Engineer: Which surface of the target does this nanobody cover?

Analyst: A stretch of beta strands, with adjoining loops and a little helix, on a DUF1579 domain-containing protein from Planctomycetota. All structures and outcomes here are computed predictions, and none is a measurement.

Engineer: The target sequence is: MEVTPCLDCLSAPAGTWTGLRVNPVSGESFPMSVEIDDGGRQFIGTVQTDEITFWRFSGHVVDGADFTADERAEWESALGREVTADLLLIEFEPETKLEGHFIRGTFRACIEDDAMTGIQVDGEYQHEFSLLWQS

The starting nanobody is: QVQLQESGGGLVQPGGSLRLSCAASGSISNINFVGWYRQAPGKQREPVAISLIGGKTRYAEPVKGRFTISRDNAQNKVYLQMNSLKPEDTAVYYCWLFNPRTVTISWGQGTQVTVSS

Co-folded model of the target and the binder:
Amino acid sequence: MEVTPCLDCLSAPAGTWTGLRVNPVSGESFPMSVEIDDGGRQFIGTVQTDEITFWRFSGHVVDGADFTADERAEWESALGREVTADLLLIEFEPETKLEGHFIRGTFRACIEDDAMTGIQVDGEYQHEFSLLWQS
Amino acid sequence: QVQLQESGGGLVQPGGSLRLSCAASGSISNINFVGWYRQAPGKQREPVAISLIGGKTRYAEPVKGRFTISRDNAQNKVYLQMNSLKPEDTAVYYCWLFNPRTVTISWGQGTQVTVSS
């Protein structure tokens, strides 16, 4: 029997979200999609960051209820919103390039209703993204 | 295919205001991303404003504080309120829609905005 540390904590759903990744300074946008294969507190999937760039990723649910003040401030700054205890937070990283350009860094997002919104952090570079659930 | 048609362009003096409208032939509910681009003579088309999900908006730096995008999903319309207009805002303004379900972009025909004394 395998038991997660918190059985009644939030889990990420499987599914596909599509939308845009946006440079917050220039306003330039690129198509983006995230597909989570099976969901759970640990998950894998495929991220598309522009018309030609696709990567496999691994990710996990982040438990905002247990944040220190510093962690909460970091996540609220990244998401541009208040982080409540019941907000589903995820973090994922590209692992294997399938096509296109090299990408790296951490994706931090929240999933609420039909939306996945967040940022891609690559050192000093950040792009916001806004995606809608499709299936 | 959704068709987009802009209106509200014209000639205005510096410091003046215009409100652009974009009528869509189909639904632009919360599954669509909408915005405005512009193209001045001899330049590439550039983003102006984008309305994202959850009411979040983004603006190109030269227009921040002066331009406001809004949308009326019930009437399938997008608006761009342009205040404190400057000669450098002179361009053809295009309404734009991204459909995330089909991963497709629709463009309007454009409306000319000319800011000149």

Numbering is sequential along each chain, with no antibody scheme. What does L52K in the binder's CDR2 do?

Analyst: The starting design has no reliable pose, so L52 has no known partners. The mutation is predicted to weaken binding. The pose remains uncertain, leaving no contacts to explain why.

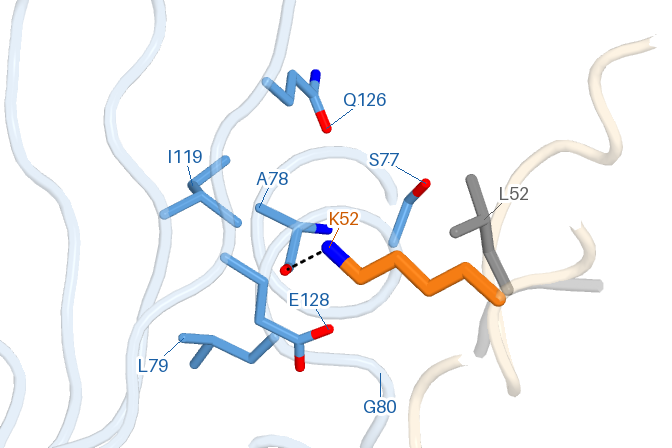
L52K near target L79, Q126 and E128, with the old binder laid onto the new pose, the old side chain gray, the new one orange and target residues blue. Throughout, dashed lines are the polar contacts of just the one model drawn; only those that persist from model to model count as bonds in the text.

Engineer: What about K56R in CDR2 together with I105Y in CDR3?

Analyst: Neither old residue has dependable contacts. This design is predicted to bind far better and becomes the working design. R56 forms a salt bridge with target E128 and a hydrogen bond to the backbone of target L79, while Y105 only grazes target L20 and P31. Arginine's broad charged group may help by engaging two partners, but neither mutation is tried alone.

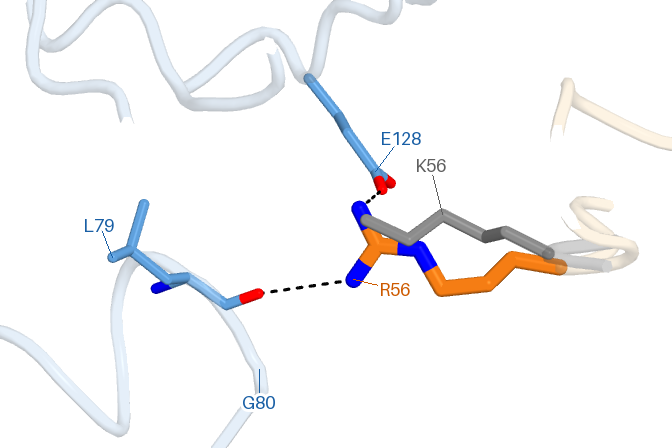
K56R with target L79, G80 and E128.

Engineer: And I50Y in CDR2 with R101K in CDR3?

Analyst: I50 rests against target V22, and R101 hydrogen-bonds to the backbone of target W133. The pair is predicted to weaken binding greatly. No reliable pose remains. Tyrosine may crowd the interface, or lysine may lose the hydrogen bond.

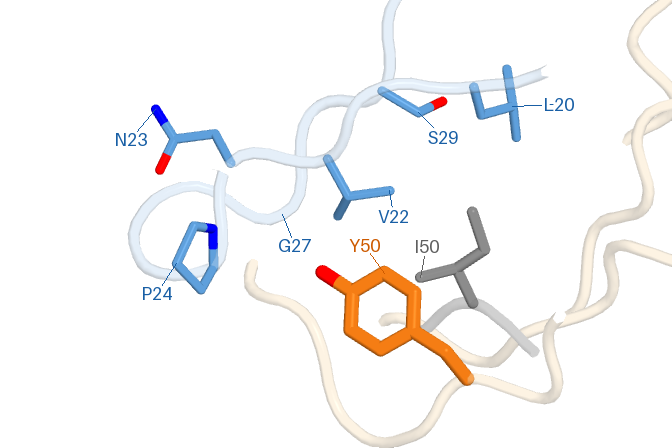
I50Y with target L20, V22 and S29.

Engineer: How does W96S, at the base of CDR3, fare?

Analyst: W96 lies against target L20. With serine, the design is predicted to bind far worse. Its placement becomes uncertain, probably because a small polar group cannot replace the broad ring covering that leucine.

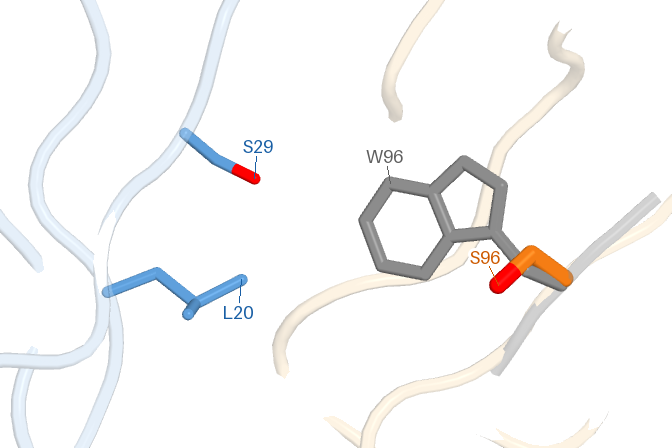
W96S laid onto the earlier design's pose, with target L20 and S29.

Engineer: What happens with I50W?

Analyst: This replaces the isoleucine on target V22 and is predicted to weaken binding sharply. The binder has no dependable pose, suggesting too little room here for a large ring.

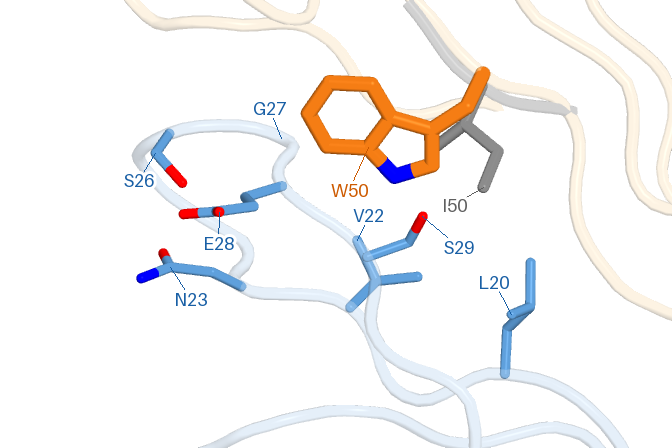
I50W laid onto the earlier design's pose, with target L20, V22 and S29.

Engineer: And L52F?

Analyst: L52 now brushes target V22, E128 and S130. The phenylalanine version is predicted to bind far worse. It cannot be placed reliably, so despite leucine's light contacts, the space may not accept a rigid ring.

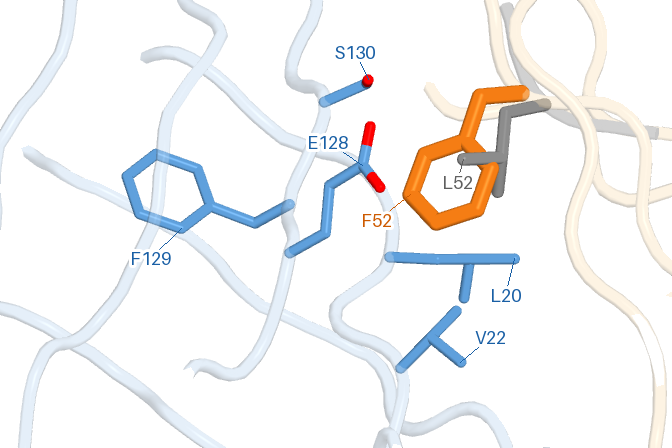
L52F with target V22, E128 and S130.

Engineer: What does I31S do in CDR1?

Analyst: I31 has no consistent contact with the target. Serine is predicted to strengthen binding and joins the working design. It just reaches target L132, which hardly explains the gain. A small polar residue may simply suit this loop better.

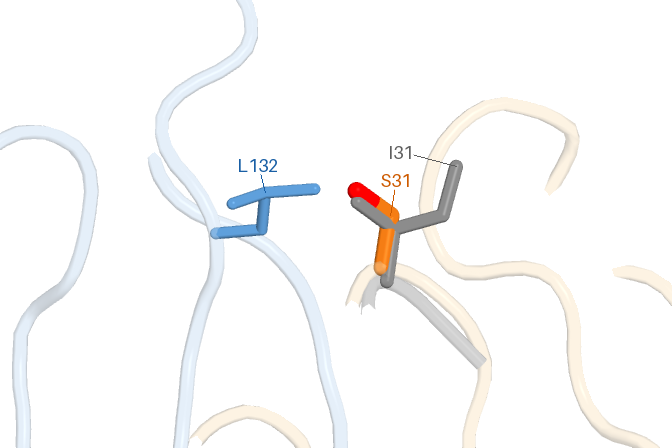
I31S with target L132.

Engineer: What about F33Y in the same loop?

Analyst: F33 sits on target G19, L20 and S130. Tyrosine is predicted to weaken binding greatly, and the pose becomes uncertain. Glycine lets a ring lie close to the target backbone, where an added hydroxyl may find neither room nor a partner.

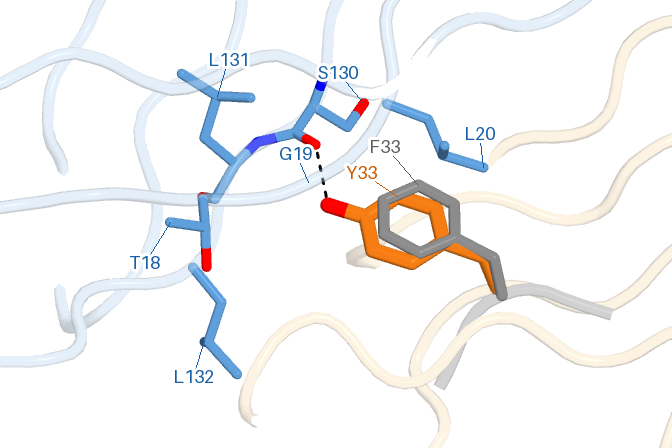
F33Y with target G19, L20 and S130.

Engineer: How do I53M and R58D, both in CDR2, do together?

Analyst: I53 covers target S130, L131 and L132, and R58 forms a salt bridge with target E128. The design is predicted to bind far worse. M53 keeps the same partners, while D58 meets target V22 and P24 and puts a negative charge near E128. Repulsion replacing attraction is a plausible cause, though methionine's share is unknown.

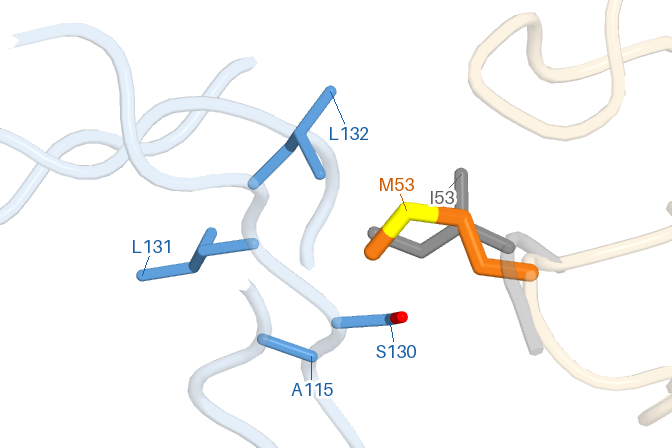
I53M with target S130, L131 and L132.

Engineer: And F33S?

Analyst: Removing the ring from target G19, L20 and S130 is predicted to weaken binding severely. S33 retains only L20. Binder L52 and V103 gain contacts with target V22 and T18, respectively, and Y105 hydrogen-bonds to target S29, apparently without compensating. Taken with tyrosine, this suggests a close fit for phenylalanine.

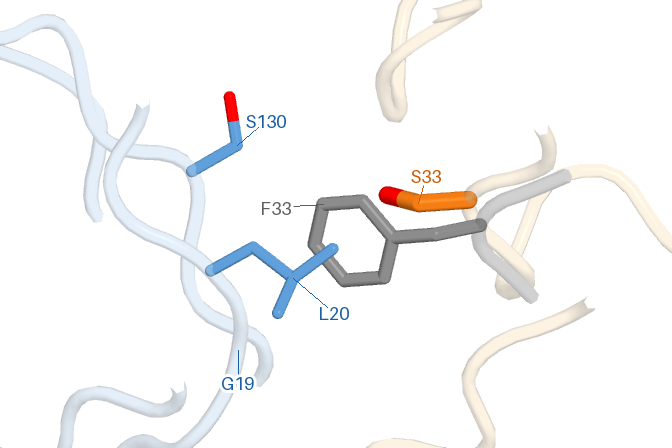
F33S with target G19, L20 and S130.

Engineer: What does I53L change?

Analyst: I53 lies along target S130, L131 and L132. With leucine, the design is predicted to bind about as well, and the working design keeps isoleucine. L53 holds S130 and L131 but loses L132, while binder F98 gains target P31. A similar hydrophobic side chain seems tolerated here.

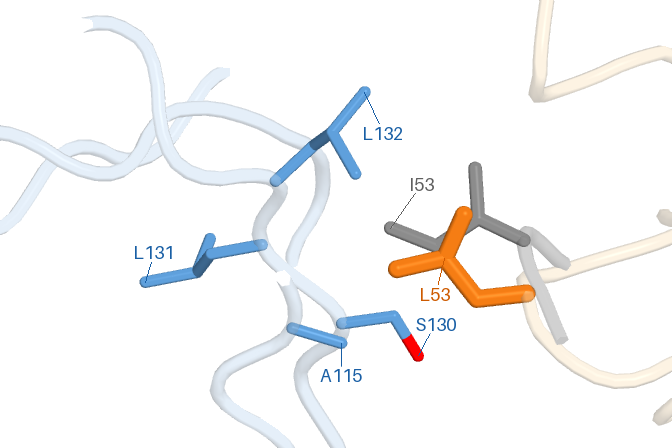
I53L with target S130, L131 and L132.

Engineer: How about F98L in CDR3?

Analyst: F98 presses on target G19 and L20. The mutation is predicted to weaken binding greatly. L98 keeps only L20 and the pose shifts, breaking binder R56's salt bridge with target E128 and binder P100's contact with target L132. The ring probably helps set the whole binder's orientation.

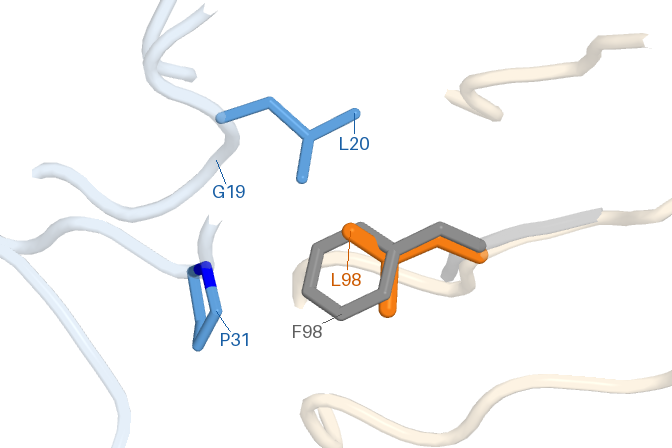
F98L with target G19, L20 and P31.

Engineer: And G54L in CDR2?

Analyst: G54 makes no lasting target contact. This design is predicted to bind better and becomes the working design. L54 skims target A115 and T117, while binder I53 loses target L131 and binder P100 loses target L132. Leucine may cover a little more surface or restrain the loop, but the contacts do not clearly explain the gain.

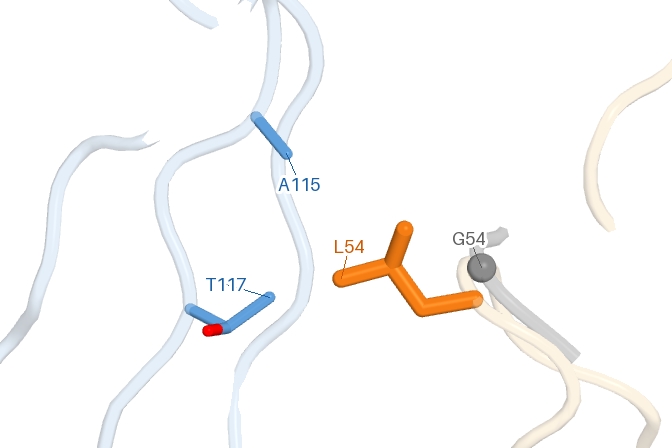
G54L with target A115 and T117.

Engineer: What comes of I50N with L52I?

Analyst: I50 now lightly touches target L20, V22 and S29, and L52 rests on V22. Together the mutations are predicted to weaken binding sharply. No trustworthy pose emerges. Asparagine may be too polar for this patch, or isoleucine's branching may fit poorly, and the two effects cannot be separated.

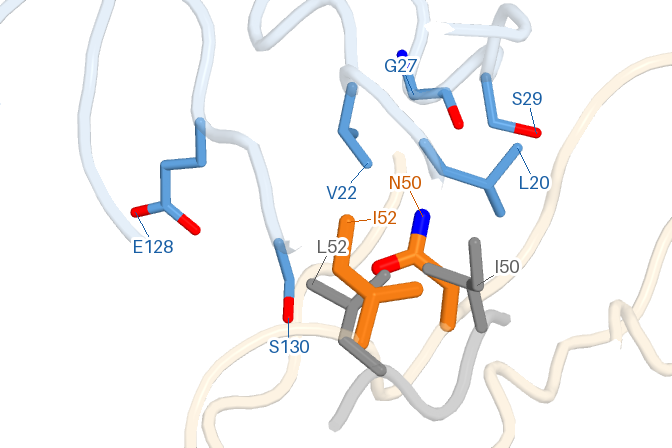
L52I and I50N with target L20, V22, S29 and S130.

Engineer: And I50L alone?

Analyst: I50 has those same light contacts with target L20, V22 and S29. The leucine version is predicted to bind worse. L50 sits more firmly on V22, so contacts alone do not explain it. Across the variants here, isoleucine's particular shape seems to matter.

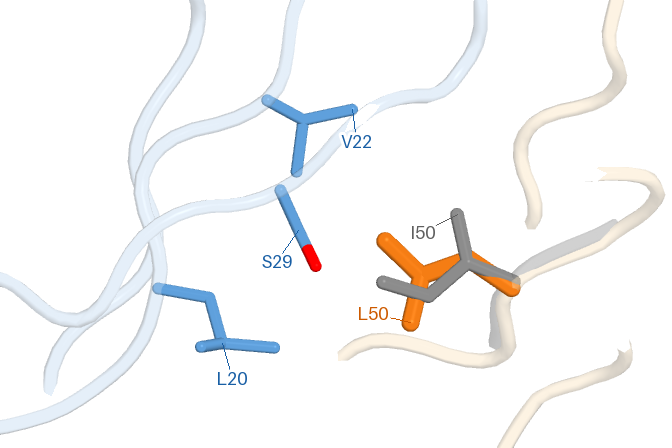
I50L with target L20, V22 and S29.

Engineer: What does L52V do?

Analyst: L52 leans on target V22. Shortening it is predicted to weaken binding greatly. V52 meets target S130 instead, while binder I53 regains target L131 and binder P100 regains target L132. Leucine probably offers the reach for V22 without phenylalanine's bulk or lysine's charge.

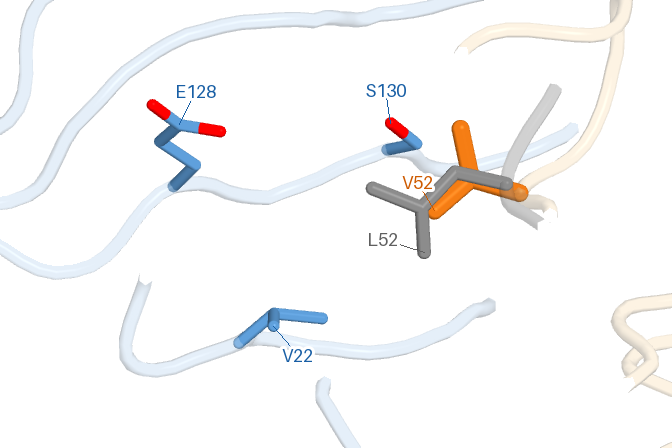
L52V with target V22, E128 and S130.

Engineer: How does P100F in CDR3 fare?

Analyst: P100 nestles against target T18 and hydrogen-bonds to it through its own backbone. The design is predicted to bind far worse. F100 keeps that bond but rests on target L132 instead. Binder R101's backbone gains a hydrogen bond to target Q134, and Y105 gains one to target S29. Proline's rigidity and fit against T18 may matter more than these additions.

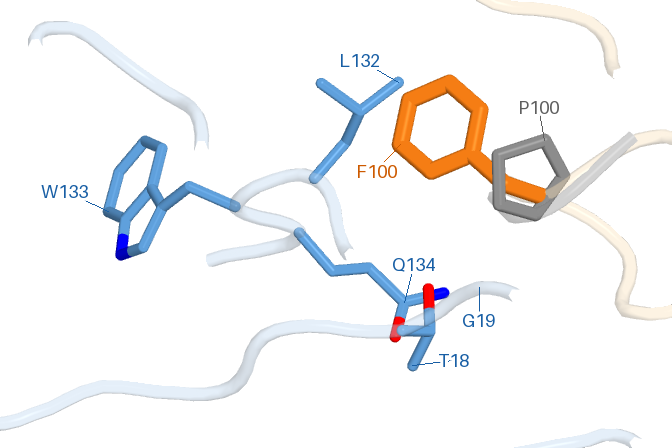
P100F with target T18, L132 and Q134.

Engineer: And I53Q with P100T?

Analyst: I53 now covers target T117, S130 and L132, and P100 holds target T18. The pair is predicted to weaken binding severely. Q53 retains only L132. T100 also touches L132 and makes backbone hydrogen bonds to target T18 and Q134. Binder F33, L52 and V103 gain target L132, S130 and T18, respectively. Lost hydrophobic coverage, a looser CDR3 or both could be responsible.

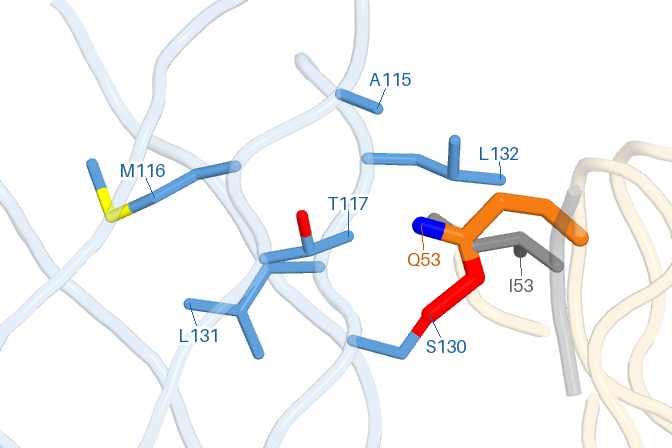
I53Q with target T117, S130 and L132.

Engineer: Which design is best overall?

Analyst: The one carrying I31S, G54L, K56R and I105Y. It is predicted to bind far better than the start, with a confidently modelled interface. Its sequence is: QVQLQESGGGLVQPGGSLRLSCAASGSISNSNFVGWYRQAPGKQREPVAISLILGRTRYAEPVKGRFTISRDNAQNKVYLQMNSLKPEDTAVYYCWLFNPRTVTYSWGQGTQVTVSS

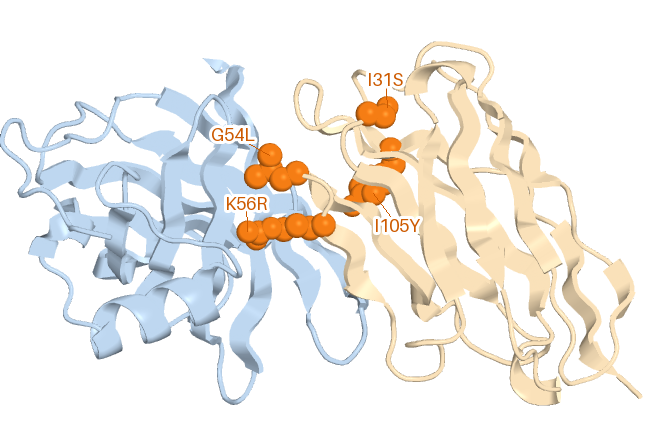
The whole final complex, with the target pale blue, the binder pale orange and side chains that differ from the start as orange spheres.

Engineer: What does this target want from a binder?

Analyst: The predictions favor aromatic rings over target G19 and L20: phenylalanines at binder 33 and 98, plus W96 on L20. Beside them, they favor closely fitted aliphatic side chains, with I50 near target V22, L52 on it, and isoleucine or leucine at 53 by target S130. Proline suits position 100 against target T18. Framework P47 covers target G27 and E28, though it is never varied.

They also favor arginines at binder 56 and 58 facing target E128, although both positions change only in paired mutations. At the edge, serine at 31 and leucine at 54 help despite making little contact.

The predictions argue against rings at 50, 52 or 100, tyrosine at 33, shrinking the central aromatics or L52, and probably a negative charge near target E128. Extra contacts elsewhere do not appear to repay a poorer fit at the center.